# Mutations at the interface of a minibinder with a single-stranded DNA-binding protein

The starting design was a 65-residue, three-helix minibinder lying across the strands of a single-stranded DNA-binding protein from Lactobacillales. All structures, and every gain, loss or neutral effect, are computational estimates rather than measurements.

Target: MNHVSLIGRLIKEVAVHQSEKGNSVCRNTLAVQNIYRQNDGDKQTDFIQVIAFGKMADRIQRFVKKGDRLGIEGRIHSRHYKNRDQQDVYVTEVIIEECYFLEPKSQDSEPEETDEFASIFTVEGE

Starting design: SFIDAFQEIVEGMNIAELKKLVDYLLDLVIEDGKKDETLLTMFLIAYDVLEEKIAEAEEEEEENN

The two are predicted to dock like this:
């Protein structure tokens, strides 16, 4: 079993890379506050690399800005490579499988858009 | 290992080659519906290297002012 649930804030501008076929990927870093405090009361922040593919990436771009709170569920992916000094470097990141938008929305955020209008007018013209 | 060899090959590629490889691997990861961990790892390696090379190229352009 490989499952993780996190709540945090994105620390980078939200950007999506899209292939010529229109397939999307979105990578960012989630700042997660530690639920246990140190003895002096300081919070510790964990910085967790996160990545989303396809429609999940598109949803994050539409609904999440830098600094927004975001809940995610996903799985841990780990890889390694050898650096220029021939040392193993391990990279760990979370592949987002579900996402929960936790910021209060303006009540105007999407009320006038429909699939009919989205297909005709909302691509670039607005 | 195969992944280590792939890493070395990708690090030797230029930005134009990497963009094509990254898009190809992205399409495979998403469109084929496969959850192949090797394929996903290959994509992540190529994408990391591409981003690093783009950042290096942008620094050189700023020095050209």
């Amino acid at each position: 079993m490989n499952h993780v649930s996190l709540i945090g804030r994105l620390i980078k501008e939200v950007a999506v890379h899209q292939s010529e076929k229109g397939n999307s990927v979105c990578r960012n870093t989630l700042a997660v506050q530690n639920i246990y405090r140190q003895n002096d009361g300081d919070k510790q922040t964990d910085f967790i690399q996160v990545i989303a593919f396809g429609k999940m990436a598109d949803r994050i771009q539409r609904f999440v800005k830098k600094g927004d709170r975001l809940g995610i569920e996903g799985r841990i992916h780990s890889r390694h490579y050898k650096n220029r000094d021939q040392q193993d470097v391990y990279v760990t990141e979370v592949i987002i499988e579900e996402c929960y938008f936790l910021e209060p929305k303006s009540q105007d955020s999407e009320p006038e858009e429909t699939d009919e209008f989205a297909s005709i007018f909302t691509v670039e013209g607005e | 290992s195969f992944i280590d060899a792939f890493q070395e090959i990708v690090e030797g590629m230029n930005i134009a080659e990497l963009k094509k490889l990254v898009d190809y691997l992205l399409d495979l990861v998403i469109e084929d519906g496969k959850k192949d961990e090797t394929l996903l790892t290959m994509f992540l390696i190529a994408y990391d290297v591409l981003e690093e090379k783009i950042a290096e190229a942008e620094e050189e352009e700023e020095e050209n002012n």

Helices 2 and 3 made most of the interface. Binder L26, V29, I30, L40 and F43 gathered around target F53. Beside this hydrophobic patch, binder E31, E37, D48 and E51 formed salt bridges with the target's basic K21, R27, R75 and R79. All mutations below were in the binder, each variant being built on the current lead, initially the starting design.

## T41D + Y47L

Under T41D + Y47L, the predicted interface became neither stronger nor weaker. In helix 3, aspartate kept threonine's hydrogen bond to target H77 and its contact with R79. Leucine still met target R27 but no longer reached V25. The starting design remained the current lead.

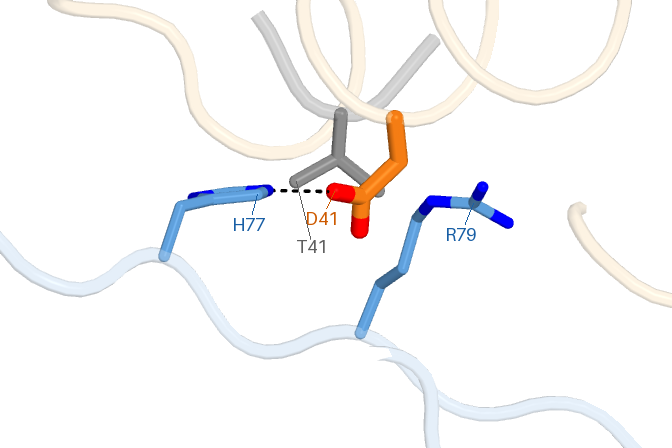
T41D beside target H77 and R79, with the old side chain gray, the new one orange and target residues blue. The close-ups each come from a single predicted structure, whose polar contacts are dashed; the discussion ignores those that don't recur across predictions.

## I45N + N64H

I45N + N64H helped predicted binding, and the variant became the current lead. In helix 3, isoleucine had only grazed target R79, whereas asparagine hydrogen-bonded to it and lay against Y81. Binder position 64 made no lasting contact either way, so the new amide was the likelier contributor, though it was not tested alone.

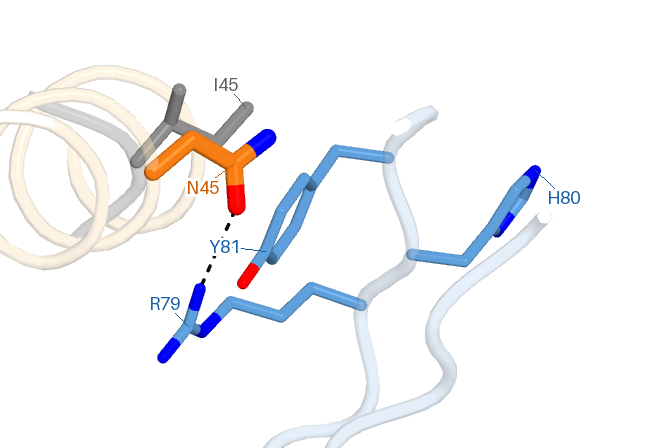
I45N with target R79, H80 and Y81.

## D23E + D27W + K53R

With D23E + D27W + K53R, the modelled binder underperformed the current lead and was dropped. The helix 2 replacements lost the aspartates' hydrogen bonds to target H17, S19 and N23, and binder E31 lost its salt bridge to target K21. Binder position 53 stayed clear of the interface, suggesting that the polar losses mattered most.

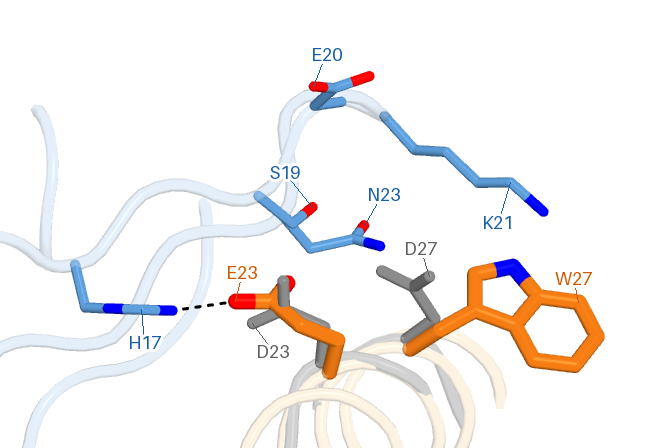
D23E + D27W with target H17, S19, K21 and N23.

## N45P + K53H + E56V

The N45P + K53H + E56V variant was predicted to bind more weakly than the current lead and was discarded. Proline gave up the hydrogen bond to target R79 and may have strained helix 3, where binder T41 also lost its contacts. Valine removed a salt bridge to target R84, while histidine made no stable contact.

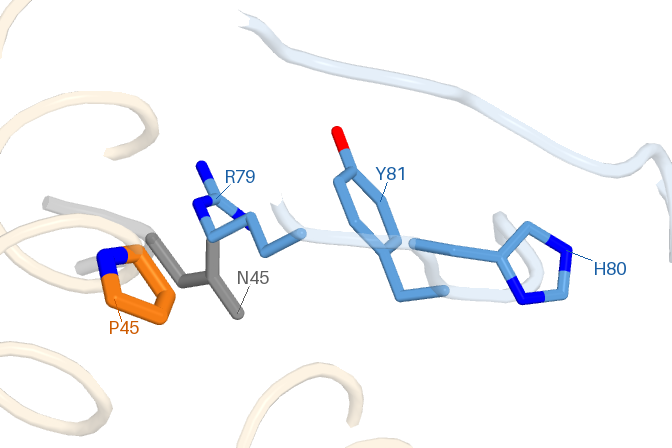
N45P with target R79, H80 and Y81.

## L44E + K53Y

The computed effect of L44E + K53Y on binding was negative, and neither was kept. Glutamate preserved leucine's contacts with target I51 and R79, adding a salt bridge to R79 and a hydrogen bond to H77, while tyrosine reached R84. However, the new carboxylate lay near target E93, and repulsion or the cost of shedding water may have outweighed those gains.

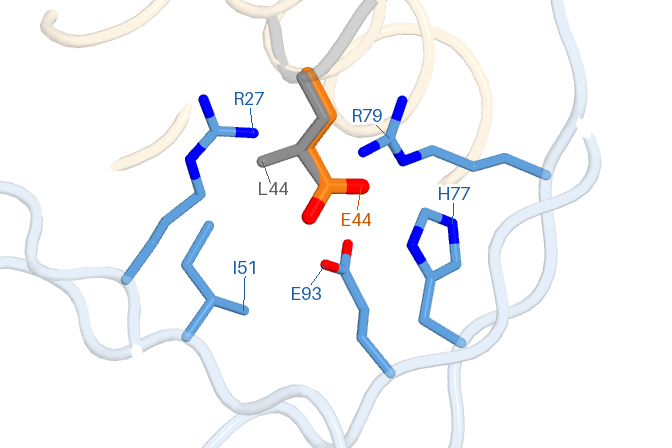
L44E with target I51, H77, R79 and E93.

## E37K + N45A

E37K + N45A registered no appreciable effect on predicted binding, leaving the current lead in place. Lysine exchanged glutamate's bonds to target R75 and H77 for a hydrogen bond to the S78 backbone. Alanine lost asparagine's hold on target R79 and Y81. New contacts, including binder D4 with the target K82 backbone, may have compensated.

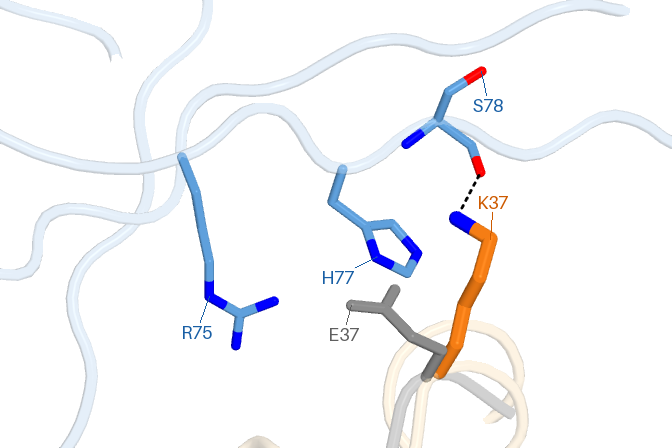
E37K with target R75, H77 and S78.

## I30V + L40V

Under I30V + L40V, the predicted interface became stronger, and both were carried forward. In helix 2, V30 retained target N23 and F53 and added G54, while V40 in helix 3 kept target F53 and H77. Smaller hydrophobic side chains may have let the helices settle closer, although neither mutation was isolated.

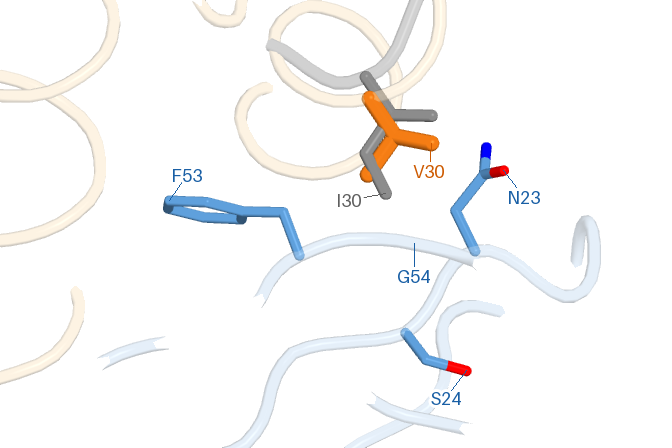
I30V with target N23, F53 and G54.

## K35E + Y47F

K35E + Y47F was neutral for predicted binding and was not adopted. Binder loop position 35 only brushed target R75 with either charge. Phenylalanine kept tyrosine's contacts with target H17 and R27 and added V25, suggesting that the hydroxyl was dispensable.

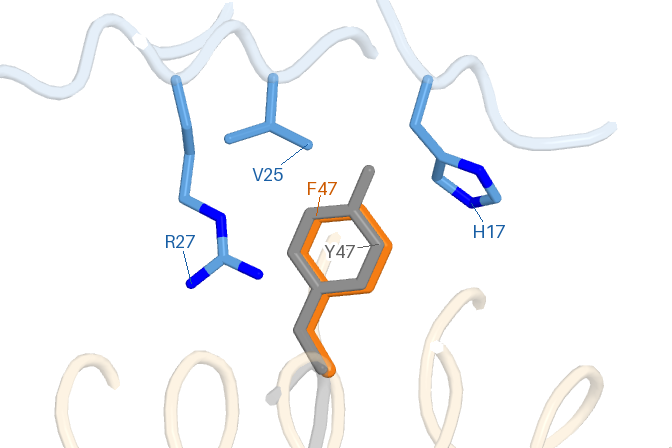
Y47F with target H17, V25 and R27.

## T41S + Y47F

With T41S + Y47F, the modelled binder performed like the current lead, which was retained. Serine's hydroxyl maintained the hydrogen bond to target H77, but contact with R79 disappeared along with threonine's methyl group. Phenylalanine again added target V25.

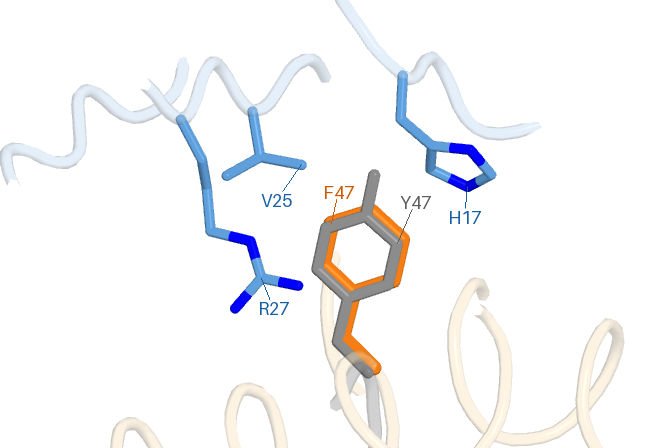
Y47F beside target H17, V25 and R27.

## K34V + K35E + Y47F

The K34V + K35E + Y47F variant was predicted to bind about as well as the current lead and did not replace it. In the binder loop, K34 had lacked a stable contact, whereas valine met target F53 and hydrogen-bonded through its backbone to R75. The other mutations behaved as before, and the added contacts brought no evident benefit.

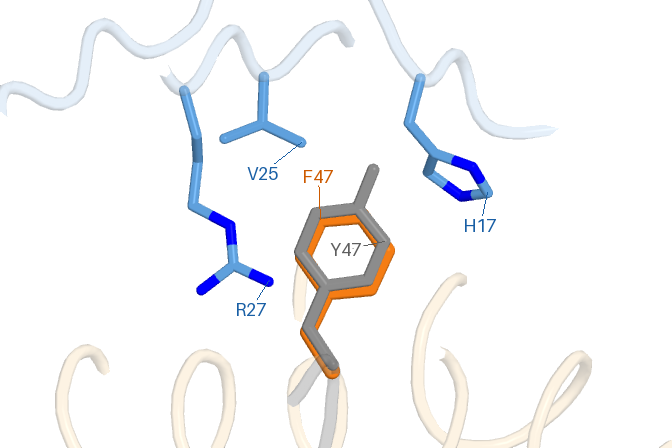
Y47F near target H17, V25 and R27.

## K34V + E60A

The computed effect of K34V + E60A on binding was neutral, so the current lead stood. Valine repeated its backbone hydrogen bond to target R75, this time without resting on F53. Binder position 60, late in helix 3, had no regular partner before or after.

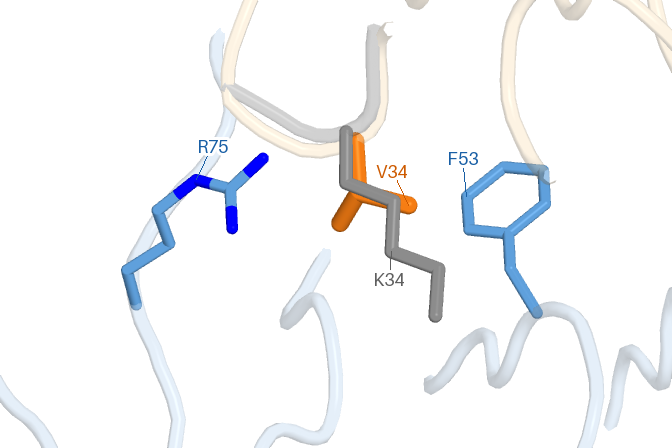
K34V with target F53 and R75.

## I3M + K34V

I3M + K34V showed essentially no effect on predicted binding and was set aside. In helix 1, methionine lost isoleucine's marginal contact with target H80. Valine's backbone again bonded to target R75.

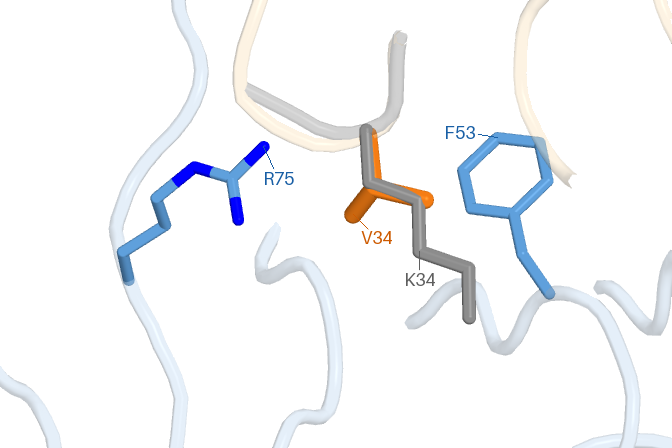
K34V beside target F53 and R75.

## Q7N + K34V + Y47F

Under Q7N + K34V + Y47F, the predicted interface grew stronger, making this variant the current lead. In helix 1, glutamine had leaned on target Y81, while the shorter asparagine hydrogen-bonded to the H80 backbone. Binder D48, V49 and E52 now engaged target Y81. Valine contacted target F53 and R75, and phenylalanine kept H17 and R27. Since K34V and Y47F had appeared in neutral variants, Q7N plausibly made the difference, though it may have needed them.

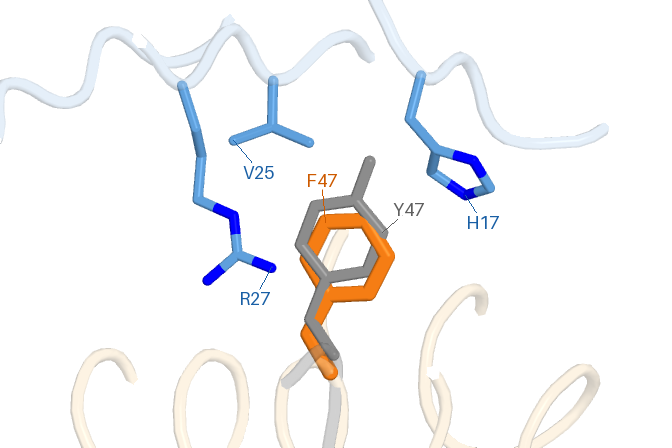
Y47F alongside target H17, V25 and R27.

## V34E + N45I

V34E + N45I hurt predicted binding severely and was rejected. Glutamate preserved valine's contacts, but placed a charge against target F53. Isoleucine stayed on target Y81 without asparagine's hydrogen bonds to R79 and the H80 backbone, and binder N7 also lost its bond to target H80. Either mutation could have contributed.

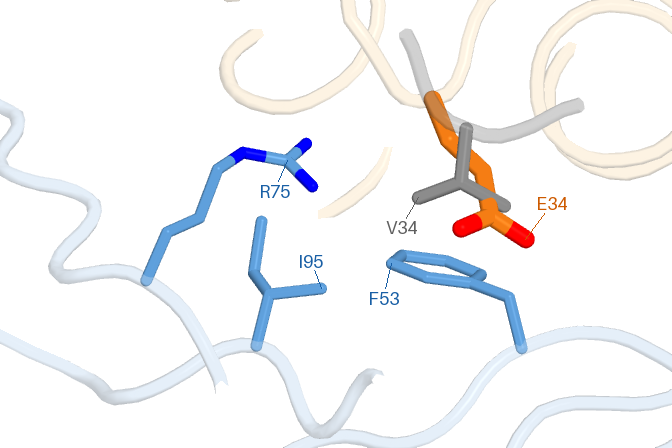
V34E with target F53, R75 and I95.

## E31W + F47Q

With E31W + F47Q, the modelled binder roughly matched the current lead and was not kept. Tryptophan replaced the salt bridge to target K21 with packing. Glutamine traded the ring's contacts for a hydrogen bond to target R27, perhaps offsetting the loss of that arginine's salt bridge with binder E51.

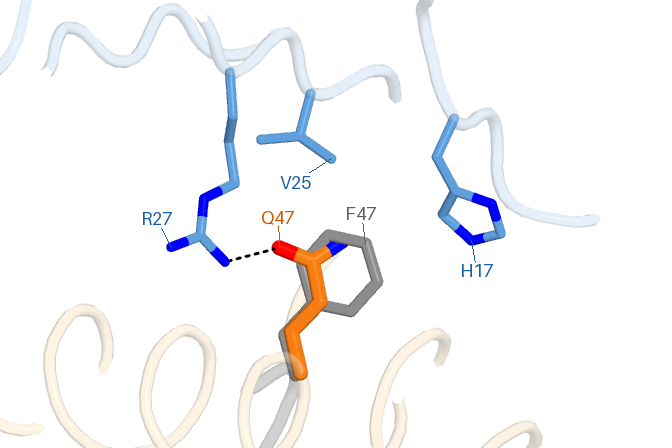
F47Q with target H17, V25 and R27.

## V29I + V30E + T41D

The V29I + V30E + T41D variant was predicted to bind far more weakly than the current lead and was dropped. Isoleucine stayed on target F53, but glutamate lost F53 and G54, and aspartate lost the H77 hydrogen bond. T41D had been tolerated earlier, so a charge at binder position 30, in the hydrophobic patch, was the more likely cause.

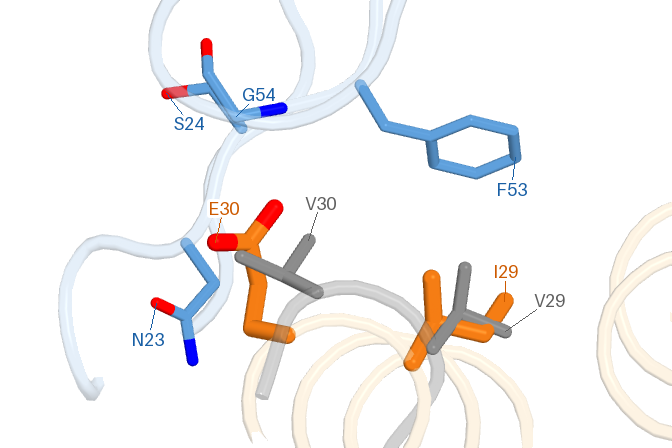
V29I + V30E with target N23, F53 and G54.

## N45I + F47L

The computed effect of N45I + F47L on binding was strongly negative, and the current lead was retained. Isoleucine again forfeited the hydrogen bonds to target R79 and H80, while leucine left H17 and scarcely reached R27. Leucine had been tolerated there before, and both N45I variants fared badly, which pointed toward N45I without isolating it.

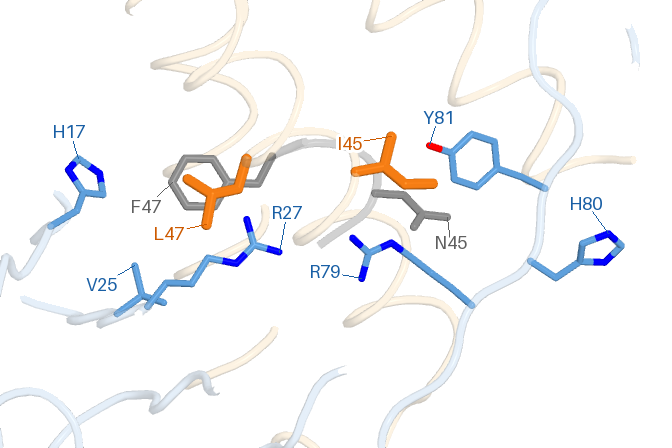
N45I + F47L with target H17, R27, R79, H80 and Y81.

## E11R + L44Y

E11R + L44Y proved highly unfavorable for predicted binding and was discarded. Tyrosine added target R27 and E93 to leucine's contacts, but binder D48, V49 and E52 lost their interactions with target Y81, suggesting that the ring displaced helix 3. Helix 1 position 11 remained peripheral, although arginine there may have been repelled by target K82 and R84.

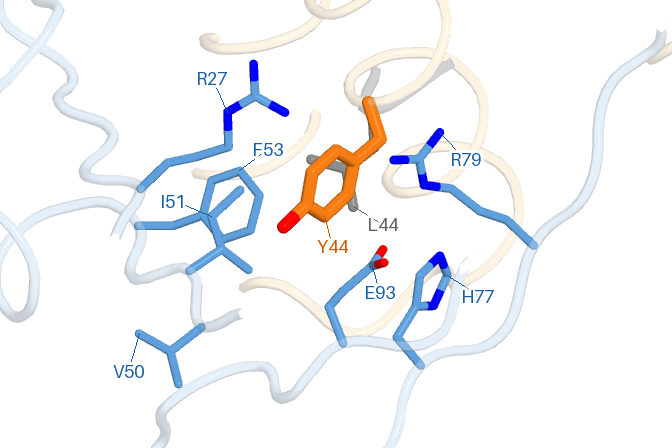
L44Y with target R27, I51, R79 and E93.

## The final design and the target's preferences

The best design carried Q7N + I30V + K34V + L40V + I45N + Y47F + N64H. It was predicted to bind far better than the starting design, with a confidently modelled interface.

Final design: SFIDAFNEIVEGMNIAELKKLVDYLLDLVVEDGVKDETLVTMFLNAFDVLEEKIAEAEEEEEEHN

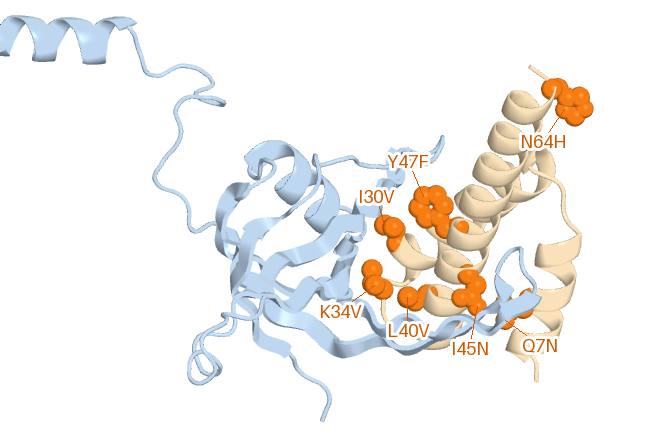
The final complex, with the target pale blue, the binder pale orange and side chains that differ from the start as orange spheres.

The predictions favored a hydrophobic cluster around target F53, formed by binder L26, V29, V30, V34, V40 and F43, with valines at 30 and 40 preferred as a pair. Binder L44 suited target I51 and R79. Short polar side chains were favored around this core: binder D23 and D27 facing target H17, S19 and N23, and binder N7 and N45 along target R79 to Y81. Acidic binder residues such as D48 complemented the target's arginines, although several salt bridges appeared replaceable, and binder position 47 tolerated varied chemistry.

With the caution that mutations always came in combination, the predictions argued against glutamate at binder positions 30, 34 and 44, tyrosine at 44, and larger replacements at 23 and 27. They also disfavored proline or isoleucine at 45, where the smaller alanine was tolerated in one variant.